# Editing a minibinder against an AraC effector-binding domain

The starting design was a 64-residue minibinder with three helices, set against an AraC effector-binding domain-containing protein from Cellvibrio.

Target sequence: MNASNNTSADADTIFSPPRIEQAGPFLIAGLREPLDENAPQKIPQLWQQLISRWDEITQRVNTVDYGLCIHLHSHEYYYMAGCGVWDFTGLPESFSPFIIPSHTYAVFTHNGSVLNIRDTIDFVFDKWLPSSGYKHATAPENALHFFERYGEKFDPDTGSGDIEIWLPVTNL

Starting binder sequence: MEELEEFLRFVNRNPDMTFEEAKEEFKELYKELHKKGEGFNPEVDEEYQFVLAYFLMTFMKSRR

Backbone model:
Amino acid sequence: MNASNNTSADADTIFSPPRIEQAGPFLIAGLREPLDENAPQKIPQLWQQLISRWDEITQRVNTVDYGLCIHLHSHEYYYMAGCGVWDFTGLPESFSPFIIPSHTYAVFTHNGSVLNIRDTIDFVFDKWLPSSGYKHATAPENALHFFERYGEKFDPDTGSGDIEIWLPVTNL
Amino acid sequence: MEELEEFLRFVNRNPDMTFEEAKEEFKELYKELHKKGEGFNPEVDEEYQFVLAYFLMTFMKSRR
Repeated sequence: MNASNNTSADADTIFSPPRIEQAGPFLIAGLREPLDENAPQKIPQLWQQLISRWDEITQRVNTVDYGLCIHLHSHEYYYMAGCGVWDFTGLPESFSPFIIPSHTYAVFTHNGSVLNIRDTIDFVFDKWLPSSGYKHATAPENALHFFERYGEKFDPDTGSGDIEIWLPVTNL
Repeated sequence: MEELEEFLRFVNRNPDMTFEEAKEEFKELYKELHKKGEGFNPEVDEEYQFVLAYFLMTFMKSRR
């Protein structure tokens, strides 16, 4: 029983139900790292590297950014920070391509600061998914575990707005 | 959290602040907000590193 940082009343009133959306594919280019015991240090470094190399990705389709959790069958997880592109031609060395597949997604709006996004991720997996009537469509059929989407209306001054968690799902 | 929003605005108003300077200031704010004491080691603290990642993503978007 975990009531430490969210009382049942507060947790229930913060989170909106998801929309269910058929979407994709989305072509993503970015930087990717394995998630192992060094993951806590690697993810901040990944975003730092991306900022320093941002101008090297010239084929961007918009200003939307993505954080992808990639789960290979029976293997390691990867985190990828990237943006949407119209193709993978001429990507600079060490940039990785990934295709978010055409699929059904449960899409959750994150309210408030991105610095609290863990609360929404925990809600998705710990509260919503178990009783949703949906199954998490991940490995082995789908390498994508879930992704964060930072839309064009994201406001860096508040660290908020247009933030979504996208979960691939199938019917039970 | 209003303190985090005020910090983000401060960073945005100071375009000469480097990545390393912003990271150091964020660390100090995090320690204060979470009442971290002498045993806190940011380099290996998973919760801090998780939150740091999203601060740095926000910093990236503010600078481009």

Nothing was measured in a lab: the structures and the outcomes were all computed predictions.

Helix 3 made most of the interface. It ran from the target's Pro40 and Pro44, past Trp47, Val114, Tyr150 and Phe154, to Asp65. Helix 1 lay against target loops at Leu115 and Pro156 to Thr158, while helix 2 touched the target's Gln48. Each trial edited the best design so far, called the template, and was compared with it.

## Trial 1: K61D

Binder Lys61, in helix 3, formed a salt bridge with target Asp65 and rested against Phe154 and Pro156. The predicted change in binding for K61D was a large decrease, so the template stayed. The variant could not be placed reliably. Most likely, reversing the charge turned attraction to Asp65 into repulsion.

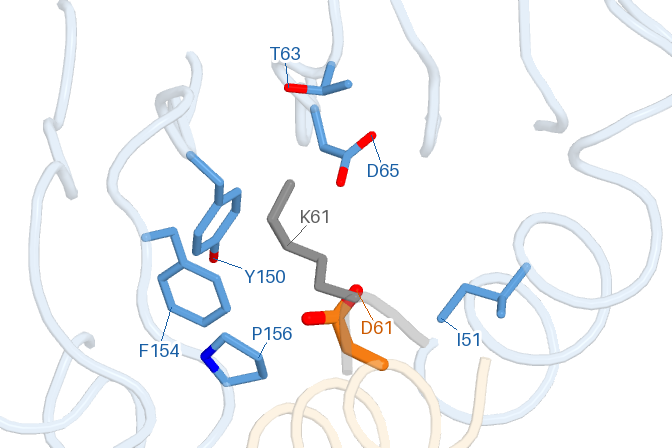
K61D near target Asp65, Phe154 and Pro156, with the old side chain gray, the new one orange and target residues blue. Only one of the repeated predictions is pictured each time, with dashes for its possible hydrogen bonds; some don't hold up in repeat predictions, and the text doesn't count them.

## Trial 2: Q49V

Binder Gln49, early in helix 3, lay against target Pro40. For Q49V, the computed verdict on binding was strongly unfavorable, and glutamine was kept. No dependable pose emerged to explain this, though valine, short and branched near the backbone, may have lost reach or weakened the helix.

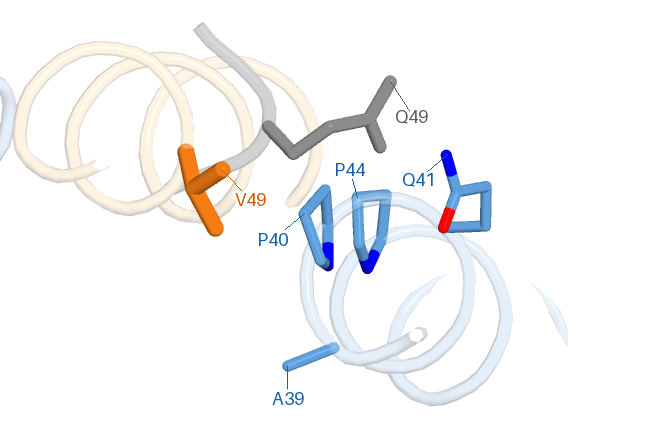
Q49V beside target Pro40, Gln41 and Pro44.

## Trial 3: E25A, F50E and V51L

Binder Glu25, in helix 2, had no steady target contact. In helix 3, Phe50 touched target Ile117 and Arg118, and Val51 touched target Leu115. Where E25A, F50E and V51L were made, predicted affinity climbed, and this variant became the template.

Glu50 formed a salt bridge with Arg118, Leu51 stayed on Leu115, and Ala25 remained uninvolved. Binder Gln49 also reached target Gln41. The charge pair and the larger leucine plausibly helped, but no edit was isolated.

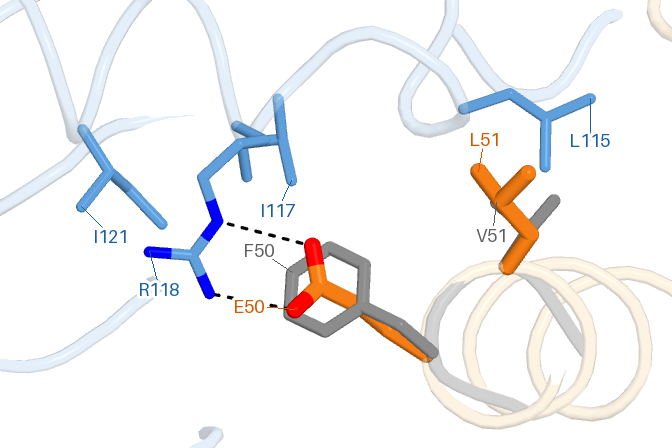
F50E and V51L with target Leu115, Ile117 and Arg118.

## Trial 4: E5L and T58L

In this template, Glu5 of helix 1 touched target Ser113 and hydrogen-bonded to Asn116, while Thr58 of helix 3 met target Phe154. Modelled binding with E5L and T58L showed a large loss relative to the template, and both were dropped. The pose was uncertain. Leucine could not have kept the hydrogen bond at position 5, and may have been too bulky at 58.

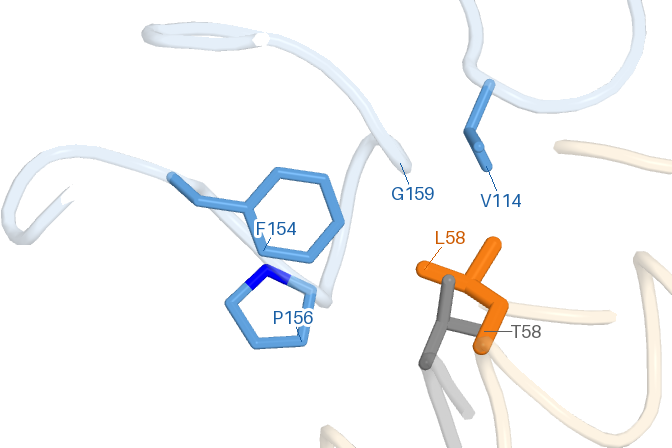
T58L among target Val114, Phe154 and Pro156.

## Trial 5: L8D

Binder Leu8, in helix 1, nestled against target Leu115, Thr158 and Gly159. Swapped into the template, L8D severely impaired predicted binding and was discarded. No convincing complex resulted. The site probably needed leucine's length and nonpolar surface, and aspartate offered neither.

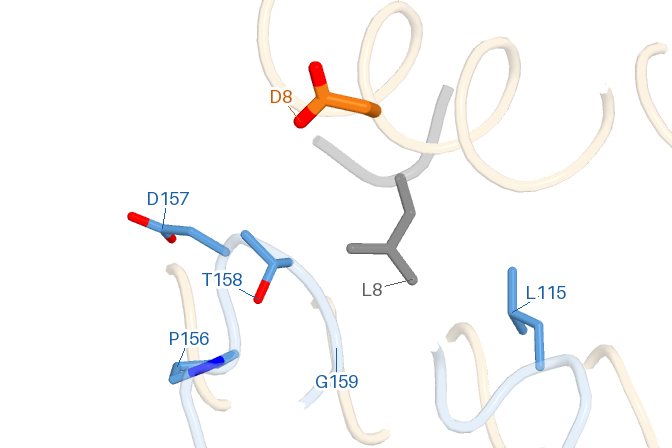
L8D laid onto the template's pose, near target Leu115, Thr158 and Gly159.

## Trial 6: F40Y, V44D and M57Q

In a binder loop, Phe40 had no lasting target contact and Val44 grazed target Asn38 and Pro40. Met57, in helix 3, sat among target Trp47, Val114, Tyr150 and Phe154. Introducing F40Y, V44D and M57Q left predicted binding about steady, and the template was unchanged.

Neither new loop residue engaged the target. Gln57 touched and hydrogen-bonded to Trp47 and Tyr150 but left Val114 and Phe154. New polar bonds may have offset lost packing, although contacts shifted elsewhere too.

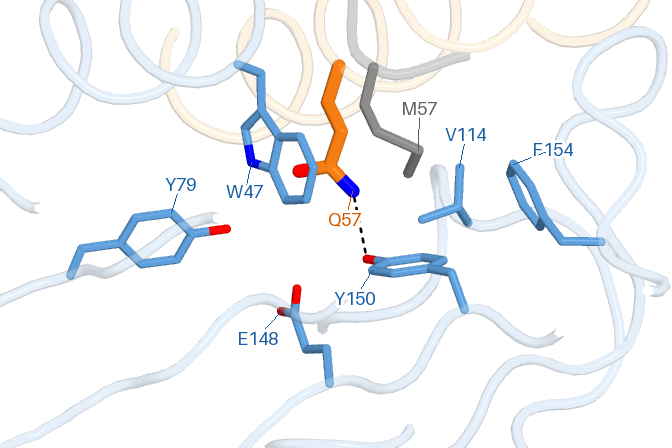
M57Q with target Trp47, Val114, Tyr150 and Phe154.

## Trial 7: F19P, E50I and M57R

Binder Phe19, in helix 2, touched target Gln48; binder Glu50 paired with target Arg118; and binder Met57 occupied the aromatic pocket by target Trp47. F19P, E50I and M57R brought a large decrease in computed binding and were not kept. Without a trustworthy pose, the cause stayed open: proline could have disrupted helix 2, isoleucine could not form the salt bridge, and arginine may have buried a charge.

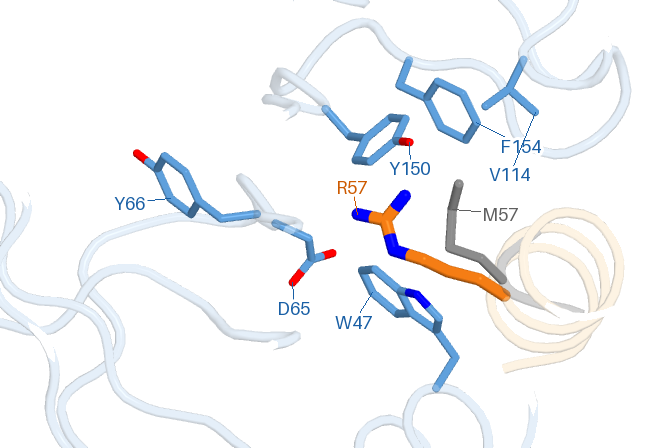
M57R overlaid on the template's pose, with target Trp47, Tyr150 and Phe154.

## Trial 8: L8Q, K61P and R64L

Binder Leu8 lay on the target's Leu115 patch. Binder Lys61 and the terminal Arg64 both paired with target Asp65, and Arg64 also touched target Trp54. The predicted verdict on L8Q, K61P and R64L was strongly unfavorable, so the template stood. Placement was unreliable. Losing both partners of Asp65 was a likely cost, as were a proline in helix 3 and a polar residue at position 8.

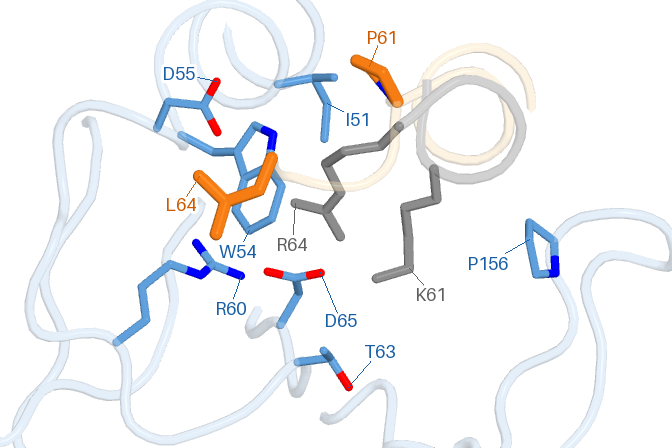
R64L and K61P laid onto the template's pose, near target Trp54, Thr63 and Asp65.

## Trial 9: L8V and S62R

Binder Leu8 contacted target Leu115, Thr158 and Gly159, and Ser62, late in helix 3, touched target Pro156. Where L8V and S62R were made, expected affinity fell sharply, and neither was retained. No clear pose was found. Valine may have been too short despite being nonpolar, or arginine may have crowded the target loop.

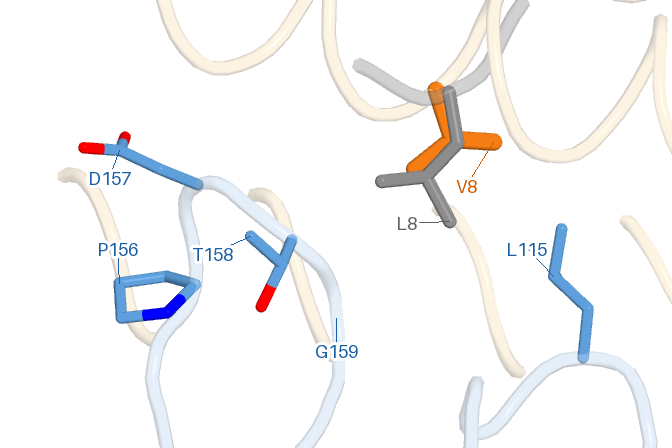
L8V beside target Leu115, Thr158 and Gly159.

## Trial 10: F19Y, D45I and L56F

Binder Phe19 met target Gln48, Asp45 in the binder's loop brushed target Pro40, and Leu56 of helix 3 leaned on target Pro44. With F19Y, D45I and L56F, modelled binding showed a heavy loss against the template, which remained in place. The complex was too uncertain for contacts to explain the result.

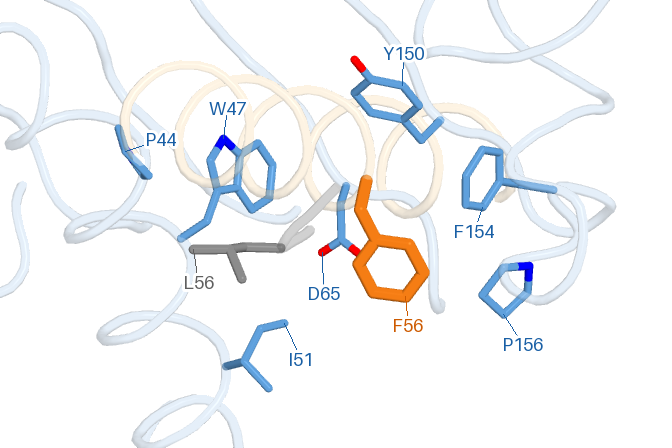
L56F overlaid on the template's pose, with target Pro44, Trp47 and Ile51.

## Trial 11: T58S

Binder Thr58 rested against target Phe154. Swapped into the template, T58S greatly boosted predicted binding and was carried forward.

Ser58 still touched Phe154, and the main contact changes were in helix 1. Binder Arg9 gained a salt bridge with target Asp157, and binder Asn12 moved its hydrogen bond from the backbone of target Pro156 to Asp157. Binder Leu8 and Tyr54 lost packing against target Thr158 and Glu148, respectively. Removing one methyl group may have let the binder settle better against the Asp157 loop. A tight space would also fit the earlier result with leucine here.

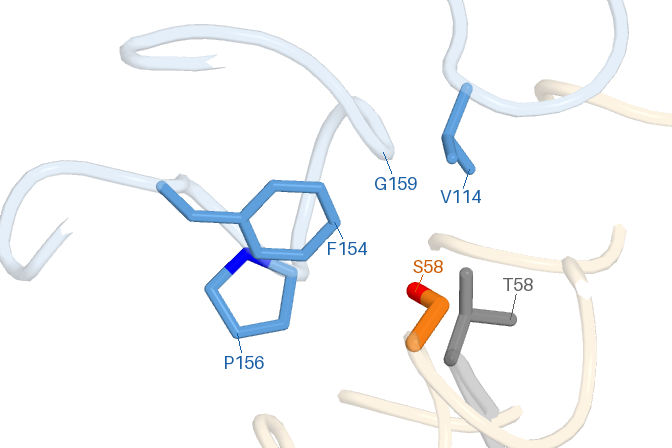
T58S among target Val114, Phe154 and Pro156.

## Trial 12: E46H and R64F

Glu46, in helix 3, touched target Pro40. Binder Arg64 lay on target Trp54, hydrogen-bonded to the Thr63 backbone and paired with Asp65. Introducing E46H and R64F gave much looser predicted binding, and the template was kept.

His46 held Pro40 and added a hydrogen bond to the backbone of target Glu37. Phe64 met target Ile51 and Trp54 but made neither polar link, and binder Arg9 lost its salt bridge. The added contacts apparently could not replace those charge pairs.

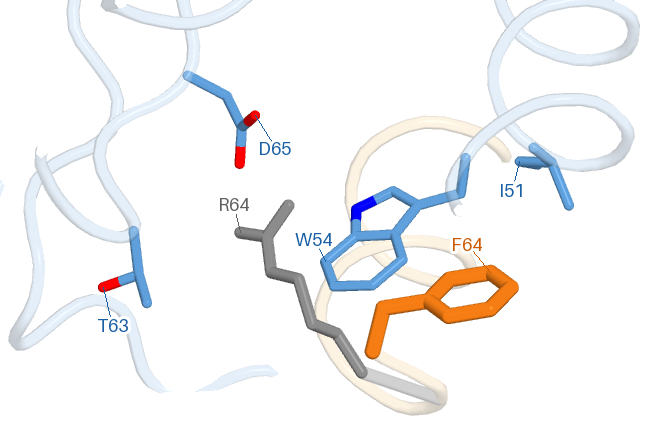
R64F with target Ile51, Trp54, Thr63 and Asp65.

## Trial 13: F19L and H34M

In helix 2, Phe19 now touched target Gln48 and Ile51, while binder His34 had no stable target contact. The computed change in binding for F19L and H34M was an increase, and both entered the template.

Leu19 kept the same partners, and Met34 stayed out of steady contact. Binder Glu20 and Lys23 now reached target Gln48, and binder Arg9 hydrogen-bonded to the backbone of target Asp157. The smaller leucine perhaps let helix 2 approach more closely, though a contribution from Met34 could not be excluded.

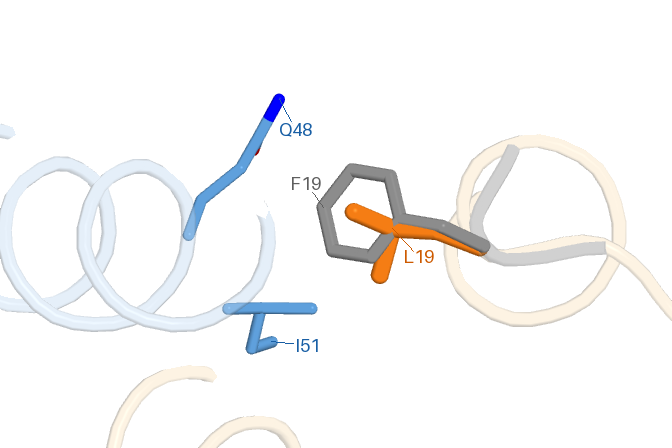
F19L beside target Gln48 and Ile51.

## Trial 14: M57V, S62F and R64I

Binder Met57 filled the aromatic pocket, Ser62 touched target Pro156, and binder Arg64 engaged target Trp54, Thr63 and Asp65. For M57V, S62F and R64I, the predicted verdict was strongly unfavorable, and none was adopted.

Val57 no longer reached target Val114 or Phe154, Phe62 stayed on Pro156, and Ile64 kept only Trp54. Binder Arg9 and Asn12 also lost their bonds to target Asp157. An underfilled pocket and missing polar links probably shared the blame.

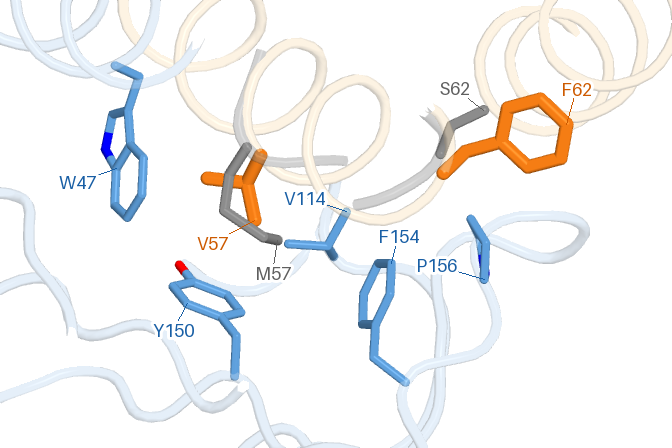
M57V and S62F with target Trp47, Tyr150, Phe154 and Pro156.

## Trial 15: L8E, V44D and Y54A

Binder Leu8 touched target Leu115, binder Val44 skimmed target Pro40, and Tyr54 of helix 3 lay against target Val114 and Ile117. Where L8E, V44D and Y54A were made, modelled affinity dropped steeply, leaving the template as it was.

Glu8 made only glancing contacts, Asp44 made no steady ones, and Ala54 touched Val114 and Leu115 but not Ile117. Bonds to target Asp157 were lost too. Because V44D had appeared in a neutral variant, reduced packing at positions 8 and 54 seemed the likelier cause.

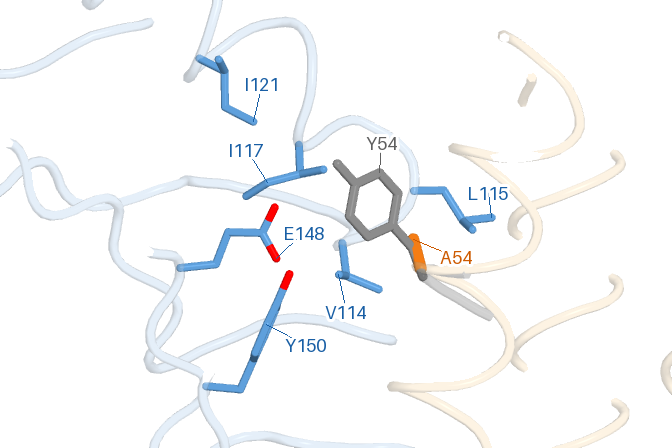
Y54A near target Val114, Leu115 and Ile117.

## Trial 16: M1H, L19T and Y54R

The binder's first residue, Met1, touched target Leu115. Binder Leu19 met target Gln48 and Ile51, and binder Tyr54 met target Val114 and Ile117. Predicted binding with M1H, L19T and Y54R showed a large loss, and the template held. No reliable pose emerged, but each edit put a more polar residue against a largely nonpolar patch, which may have been costly.

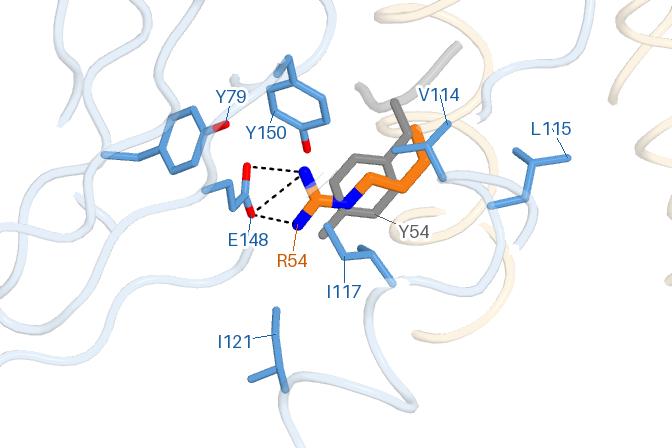
Y54R among target Val114, Ile117, Glu148 and Tyr150.

## The design with E25A, F50E, V51L, T58S, F19L and H34M

The best design came from trial 13. Its interface was modelled with confidence, and it was predicted to bind far better than the start.

Final binder sequence: MEELEEFLRFVNRNPDMTLEEAKEAFKELYKELMKKGEGFNPEVDEEYQELLAYFLMSFMKSRR

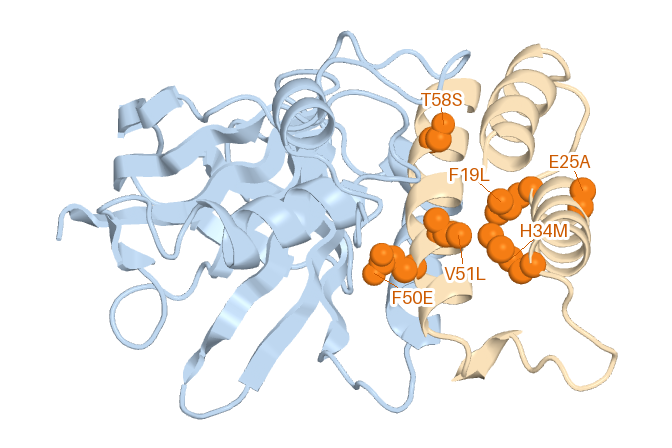
The whole final complex, with the target pale blue, the binder pale orange and side chains that differ from the start as orange spheres.

## What this target wanted from a binder

The predictions favored a nonpolar core on helix 3, with Tyr54 against target Val114 and Ile117 and a long, uncharged side chain at 57 in the aromatic pocket. Methionine served there, and glutamine appeared tolerable. Leucines at binder positions 8 and 51 covered target Leu115. A small serine at 58 gave the only gain traced to a single edit.

Around that core, they favored complementary charges: binder Lys61 and Arg64 for target Asp65, binder Arg9 and Arg13 for target Asp157, and binder Glu50 for target Arg118. Binder Gln49 suited the target's Pro40 region, and binder Leu19 suited target Gln48 and Ile51.

The clearest things to avoid were aspartate at binder position 8 or 61 and valine at 49. With less certainty, since the edits came in groups, the predictions also disfavored bulk at 58 or 62, valine or arginine at 57, alanine or arginine at 54, and nonpolar replacements for Arg64.